Nanobody variants against the UPF0125 protein KU39_2879

The starting design was a 116-residue nanobody, modelled with all three of its binding loops against a largely helical patch on the UPF0125 protein KU39_2879 from Piscirickettsia. The structures, and every judgment of whether a substitution raised or lowered binding, came from computation rather than measurement.

Target sequence: MNVEVVYGASTDEQELIKLDLENSQTTVLMALEQSGVLVKHQLAADTLECGVWNRQVKLDHLLQEGDRVEIYRALLIDPKEARRLRAAKWQC

Starting nanobody: QLQLVESGGGLVQAGGSMRLSCAASGSIYGLLMGWHRQAPGKQRELVAMISGGSAEYDDSVKGRFTISRDNTKNTVYLQMNSLKVEDTAVYYCARIQGAPPEDNYWGQGTQVTVSS

Predicted complex (target, then binder):
């Protein structure tokens, strides 16, 4: 099964990872994990909002051939900027 | 609430090997799991992370340490080979929640001491 994962590190930087997965029962979570994007960017999948074809989906959503998983929302803060923002009274 | 218990630490001579285990109280399926360590007088630092079958390592341990997981046993492992004295630390298992490390779920830690 051929699927893609899209992750936007910034407004000008997007990663597109193409996957050829052997499991015919491929979920969004499986695609995220196999892409390596989670460990590369220290993303916990259960904190993400993901979509397929402009519709928000859950991690257990089954993918079809040619689907593209889009990561809509991630808490991406540069570690240097995160320290500065916390010093500036950032609310959690 | 997920509880994490580390085991397998102890004393080992430089060049030796050791395997740490992290038993979780519930399912680790779909979680970002990791090992951190804290040496005396230093800040806690990330050693390795795993999500599914993908792993990343700190450069200081790359090629010597291997993180793995067994979802049926809800257990994360850290195989440590070619140990050096500077690997001496308390090792913590974590469920990683994001970039701020203070939001992570931590175990109690297990001491690893590497003697020369």
């Amino acid at each position: 099964m051929n699927v893609e994962v899209v992750y936007g590190a910034s407004t000008d930087e997007q990663e597109l990872i193409k996957l050829d997965l052997e499991n015919s029962q491929t979920t969004v979570l499986m695609a995220l994990e196999q892409s390596g994007v989670l460990v590369k960017h220290q993303l916990a999948a259960d904190t993400l909002e993901c979509g397929v074809w402009n519709r928000q989906v859950k991690l257990d959503h089954l993918l079809q051939e040619g689907d593209r998983v889009e990561i809509y929302r991630a808490l991406l803060i540069d570690p240097k900027e995160a320290r500065r923002l916390r010093a500036a009274k950032w609310q959690c | 609430q997920l509880q994490l218990v580390e085991s397998g630490g102890g004393l080992v001579q430089a060049g030796g090997s050791m395997r740490l285990s992290c038993a979780a109280s519930g399912s680790i399926y779909g979680l970002l799991m990791g090992w951190h360590r804290q040496a005396p007088g230093k800040q806690r630092e990330l050693v390795a992370m795993i999500s599914g079958g993908s792993a990343e390592y700190d450069d200081s341990v790359k090629g010597r340490f291997t993180i793995s997981r067994d979802n049926t046993k809800n257990t994360v492992y850290l195989q440590m080979n070619s140990l050096k004295v500077e690997d001496t630390a308390v090792y913590y298992c974590a469920r990683i929640q994001g970039a701020p490390p203070e939001d992570n779920y931590w175990g109690q830690g297990t001491q690893v001491t590497v003697s020369s």

Numbering runs sequentially along each chain, with no antibody scheme. In CDR1, binder Y29 rested on target L29, and binder L32 lay against the target loop of Q42, L43 and A44. In CDR2, M49 met target V39 and Q42, S51 met L38, and E56 met V39, while the G52 backbone and S54 made hydrogen bonds to target E33. In CDR3, R95 and E102 formed salt bridges with target D46 and R86, respectively.

Candidate 1. Relative to the starting design, Y29L was predicted to disfavor complex formation. The binder's tyrosine had rested on target L29, and with leucine there was no reliable pose. Leucine is also hydrophobic, so the tyrosine's particular shape or its hydroxyl may have mattered.

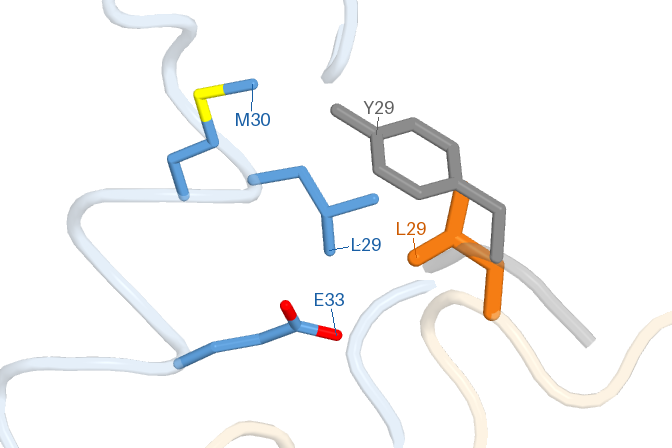
Binder Y29L beside target L29, M30 and E33, with the old side chain gray, the new one orange and target residues blue. In every panel, a dashed line is a polar contact in that particular model; the text follows the consensus of the predictions, so the two can differ.

Candidate 2. The G30F/G98N variant seemed, in the prediction, to bind less strongly than the starting design. Binder G30 had grazed target L29, E33 and A45, and G98 had grazed Q42. The variant could not be placed with confidence. Either glycine may have supplied clearance or backbone freedom that a side chain took away.

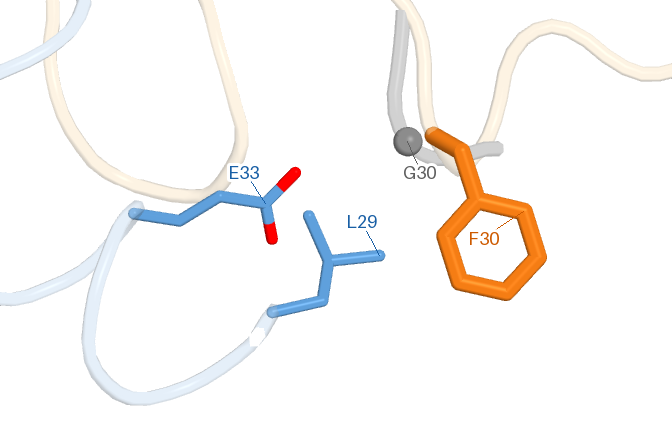
G30F near target L29 and E33, with the variant laid onto the earlier design's pose.

Candidate 3. The computed consequence of E56N was strengthened binding, and this variant became the current lead. Both glutamate and asparagine lay against target V39, so the contacts alone did not explain the gain. A shorter, neutral amide may have been easier than a carboxylate to hold against a hydrophobic valine.

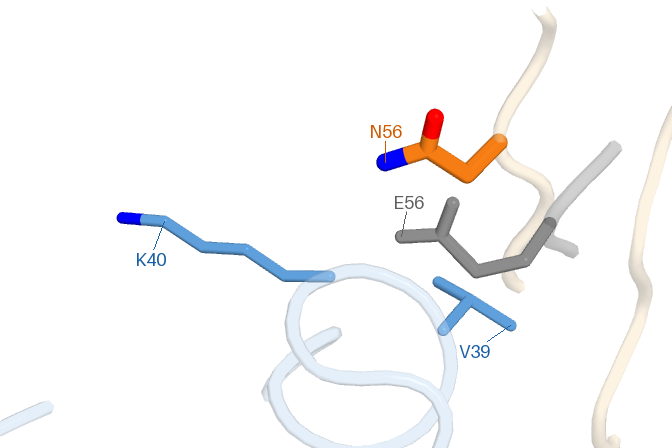
E56N beside target V39 and K40.

Candidate 4. Predicted binding by the L31I/L32N variant trailed far behind that of the current lead. Binder L31 had only brushed target D46, whereas L32 had nestled against Q42, L43 and A44. No dependable pose emerged. A polar asparagine in place of that well-packed leucine was the likelier cause, though the two substitutions were not separated.

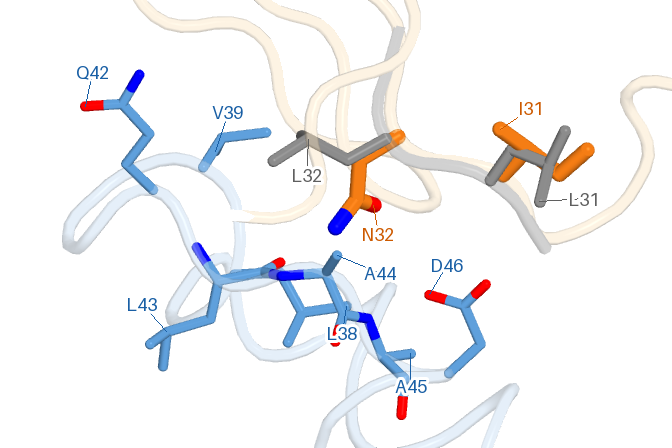
L31I/L32N overlaid on the earlier pose, with target L38, V39 and Q42 through D46.

Candidate 5. Against the target, the S51Y variant was predicted to perform far worse than the current lead. The binder's small serine had sat against target L38, and the tyrosine variant found no convincing placement. There was probably too little room for a ring so close to the helix.

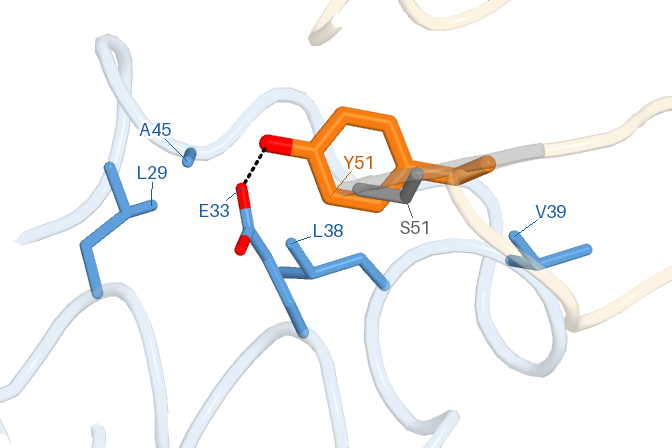
S51Y among target L29, E33, L38, V39 and A45.

Candidate 6. Relative to the current lead, M49A/A99K seemed to favor complex formation in the model, and both substitutions were carried forward with E56N. At binder position 49, alanine gave up methionine's packing against target V39 and Q42 and merely skimmed V39. At 99, lysine lay against target Q42, where alanine had made no lasting contact. Binder L32 also gained contact with V39, and binder L46 with Q42. The lysine's long chain may have added useful surface, but neither substitution could be credited alone.

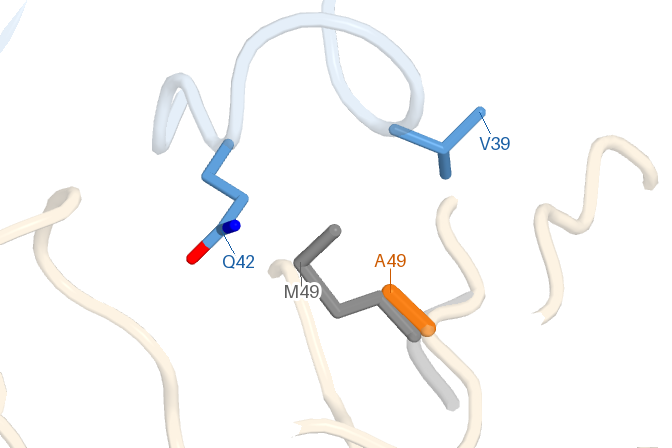
M49A beside target V39 and Q42.

Candidate 7. The L32D/G98K variant was expected to bind far less strongly than the current lead. Binder L32 had been touching target V39, Q42, L43 and A44, with G98 at the edge of Q42, and the variant had no trustworthy pose. Burying an aspartate among those largely nonpolar neighbors would be costly, and the lysine may have added crowding.

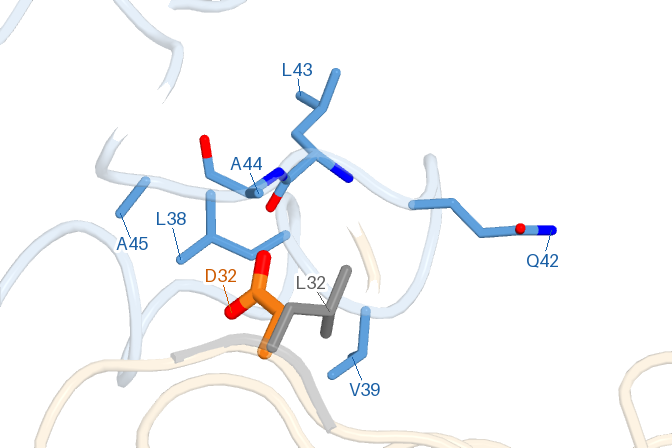
L32D superimposed on the earlier pose, with target L38, V39 and Q42 through A45.

Candidate 8. The predicted consequence of L32P was greatly weakened binding. Leucine's contacts with target V39 and the Q42 to A44 loop gave way to an uncertain placement. Here the loss belonged to binder position 32 alone. Proline lacks leucine's reach and restricts the backbone, and either property could have spoiled the fit.

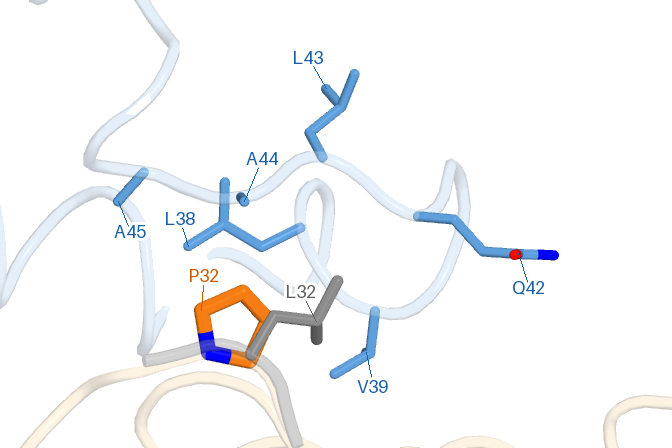
L32P laid onto the earlier pose, facing target L38, V39 and Q42 through A45.

Candidate 9. Modelled binding by the Y29F/L32I variant fell far short of the current lead's. Binder Y29 had met target L29, binder L32 had met V39 and the adjoining loop, and the variant gave no firm pose. Both changes were chemically mild, one removing a hydroxyl and the other moving a branch point. At least one of these positions apparently required more than general hydrophobicity.

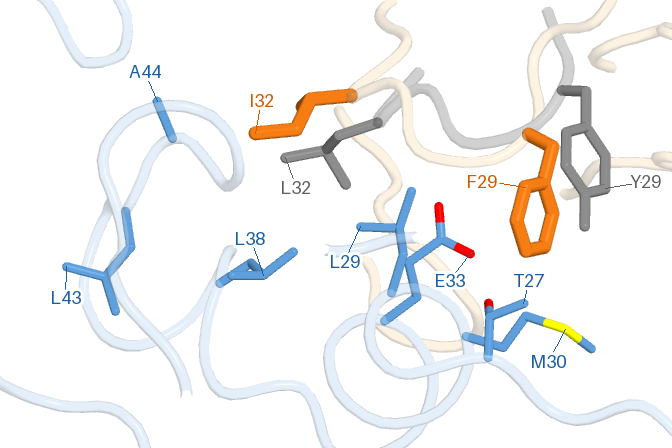
Y29F/L32I with target T27, L29, M30, E33, L38, L43 and A44.

Candidate 10. The I50L/A55E variant performed worse than the current lead in the prediction. Both binder positions only brushed target V39, before and after, while binder A49 and S54 gained packing against it. The contacts therefore did not account for the decline, although a new charge near that valine may have been unfavorable.

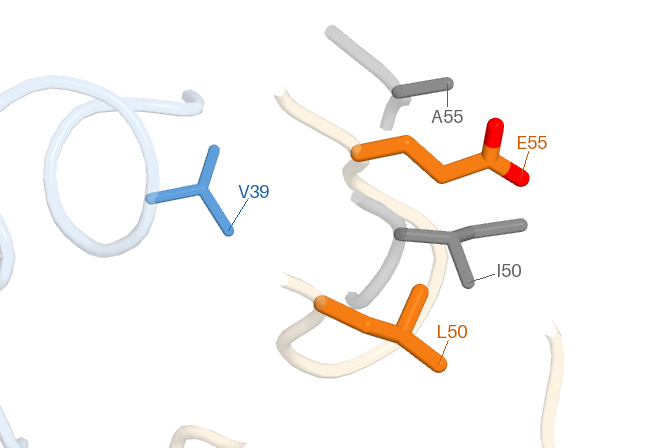
I50L/A55E near target V39.

Candidate 11. Relative to the current lead, L32F was predicted to strongly disfavor complex formation. Where the binder's leucine had fitted against target V39, Q42, L43 and A44, phenylalanine yielded no reliable arrangement. The side chain was still hydrophobic, which suggested that this site selected for size and shape as well.

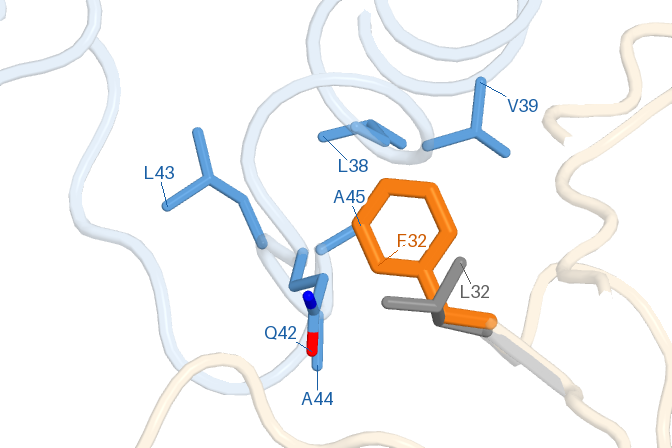
L32F overlaid on the earlier pose, beside target L38, V39 and Q42 through A45.

Candidate 12. By computation, the G52H variant seemed to bind much less strongly than the current lead. The backbone of binder G52 had made a hydrogen bond to target E33, and the variant could not be confidently positioned. Having no side chain probably let CDR2 come close enough, or bend suitably, to make that bond.

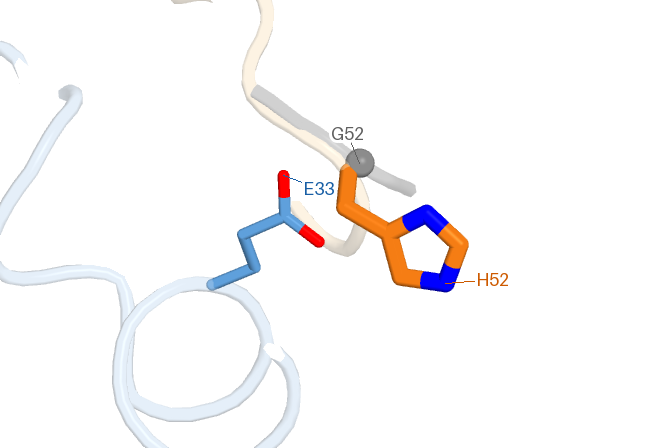
G52H next to target E33, superimposed on the earlier pose.

Candidate 13. The expected consequence of G30L was a large loss of binding. Binder G30 had made only glancing contact with target L29, E33 and A45, yet with leucine there was no dependable pose. Light contact need not mean spare room, and the glycine may also have permitted a backbone shape that CDR1 relied on.

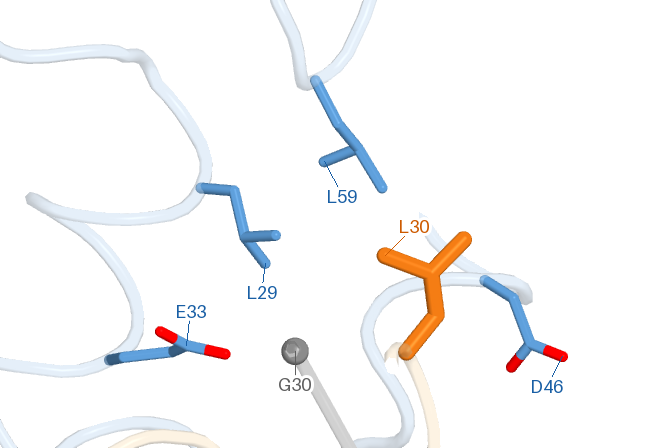
G30L with target L29, E33, D46 and L59.

Candidate 14. Predicted binding by the G52E/K99V variant lagged far behind that of the current lead. Binder G52 had bonded to target E33 and K99 had lain against Q42, but the variant's placement was uncertain. A glutamate could have both crowded and repelled E33, while valine lacked lysine's reach. Their shares of the loss were unresolved.

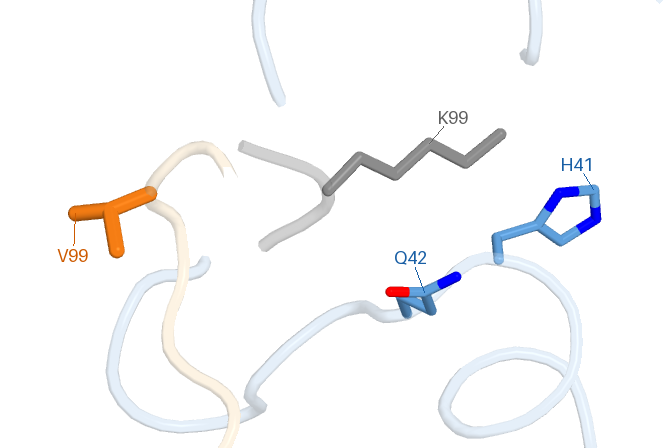
K99V near target H41 and Q42, laid onto the earlier pose.

Candidate 15. Against the target, the L32Y/S51H variant was computed to perform far worse than the current lead. Binder L32 had fitted against target V39 and the neighboring loop, while S51 in this lead both touched L38 and made a hydrogen bond to E33. No convincing pose remained. Each position had already rejected a ring in a single substitution, so crowding at both was plausible.

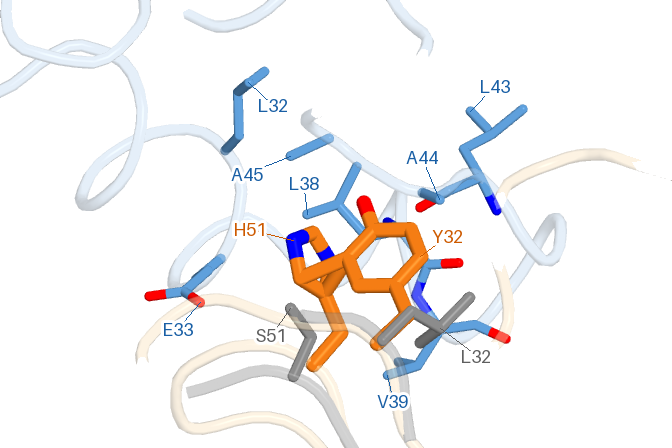
Binder L32Y/S51H on the earlier pose, with the target's own L32, E33, L38, V39 and L43 through A45.

Candidate 16. Relative to the current lead, A49M/S54L was predicted to favor complex formation, and it became the new lead, retaining N56 and K99. The restored methionine again lay against target V39 and Q42. Binder L54 traded serine's hydrogen bond to the E33 backbone for packing against target Q34. Elsewhere, binder N56 gained a hydrogen bond to the V39 backbone, I96 met Q42, and the G98 backbone bonded to Q42. Binder L32 lost its packing with V39, L46 its packing with Q42, and S51 its bond to E33. The larger nonpolar side chains and the new contacts apparently outweighed those losses, though neither substitution was tested alone on that lead.

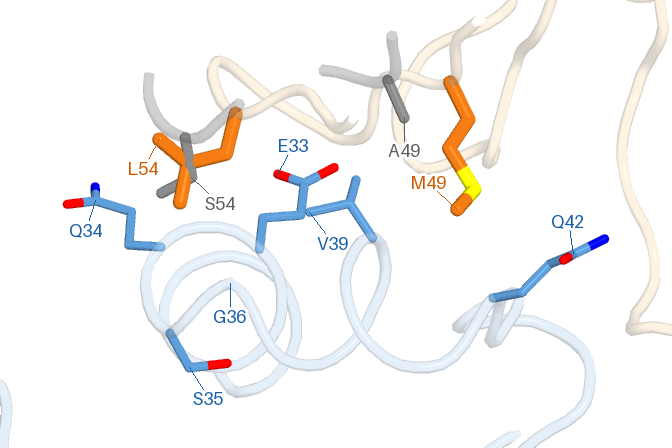
A49M/S54L with target E33 through G36, V39 and Q42.

Candidate 17. The A55P/Q97V variant seemed, as modelled, to bind less strongly than the current lead. Binder position 55 still just skimmed target V39. At 97, glutamine had rested against target R86, whereas valine only grazed A44 and T47. Binder N56 also lost its hydrogen bond to the V39 backbone, perhaps because the adjacent proline constrained the chain. Either loss could have contributed.

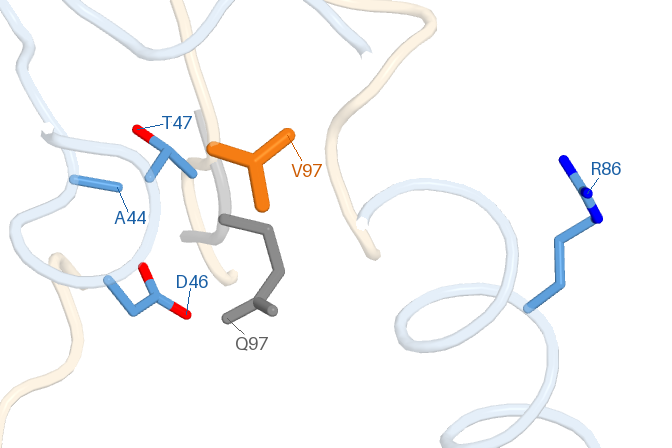
Q97V among target A44, D46, T47 and R86.

Candidate 18. The computed consequence of G30V was greatly weakened binding. The binder's glycine had lain lightly against target L29, E33 and A45, and valine left no trustworthy pose. This echoed the leucine result with a smaller side chain, supporting the inference that glycine's compactness or flexibility mattered here.

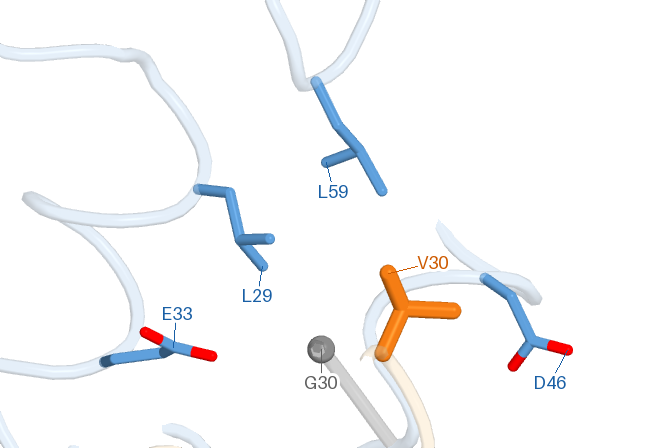
G30V with target L29, E33, D46 and L59.

Candidate 19. Predicted binding by the G30N/G52R variant fell far below that of the current lead. Both binder glycines had approached target E33, G52 through its backbone hydrogen bond, and the variant could not be reliably placed. Arginine might in principle pair with that glutamate, but any such attraction apparently failed to offset replacing two sensitive glycines.

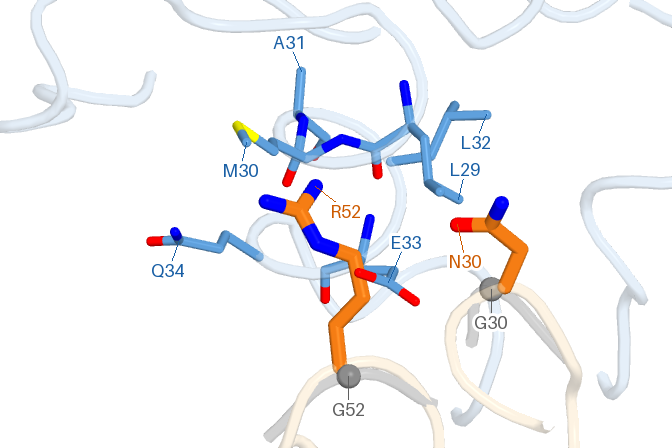
G30N/G52R overlaid on the earlier pose, with target L29 through Q34.

The best design overall was candidate 16. With M49 restored, it differed from the start by S54L/E56N/A99K. It was predicted to bind far better than the starting design, and its interface was modelled with moderate confidence.

Final nanobody: QLQLVESGGGLVQAGGSMRLSCAASGSIYGLLMGWHRQAPGKQRELVAMISGGLANYDDSVKGRFTISRDNTKNTVYLQMNSLKVEDTAVYYCARIQGKPPEDNYWGQGTQVTVSS

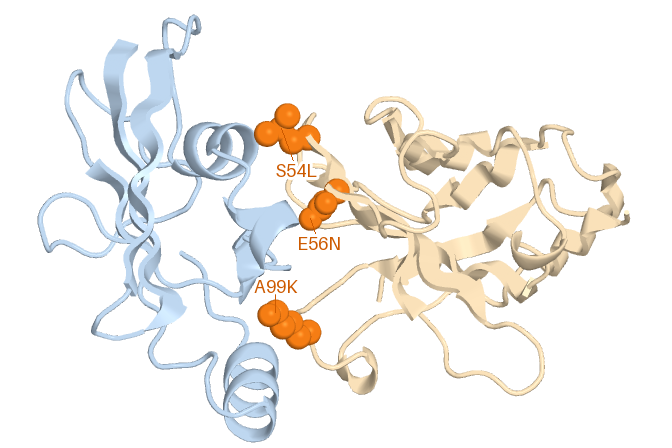
The final complex, with the target pale blue, the binder pale orange and the side chains introduced by S54L/E56N/A99K as orange spheres.

The predictions favored a binder that covered target V39 and the Q42 to A44 loop closely. That meant leucine at binder position 32, where every variant with a replacement fared far worse, and neutral asparagine over glutamate at 56. M49 covered V39 and Q42 in the best design, although an earlier lead carried alanine there. Leucine at 54 against target Q34 and lysine at 99 against Q42 each arrived as part of a favorable pair, and tyrosine remained the preferred partner at binder position 29 for target L29. In CDR3, R95 paired with target D46, I96 and G98 engaged Q42, Q97 met R86, and P100 met P79. The initial salt bridge from binder E102 was not among the final contacts.

The predictions also favored keeping the binder small near target E33 and L38, with glycine at 30 and 52 and serine at 51. The changes to avoid were added bulk at those three positions and any departure from leucine's shape and nonpolar character at 32.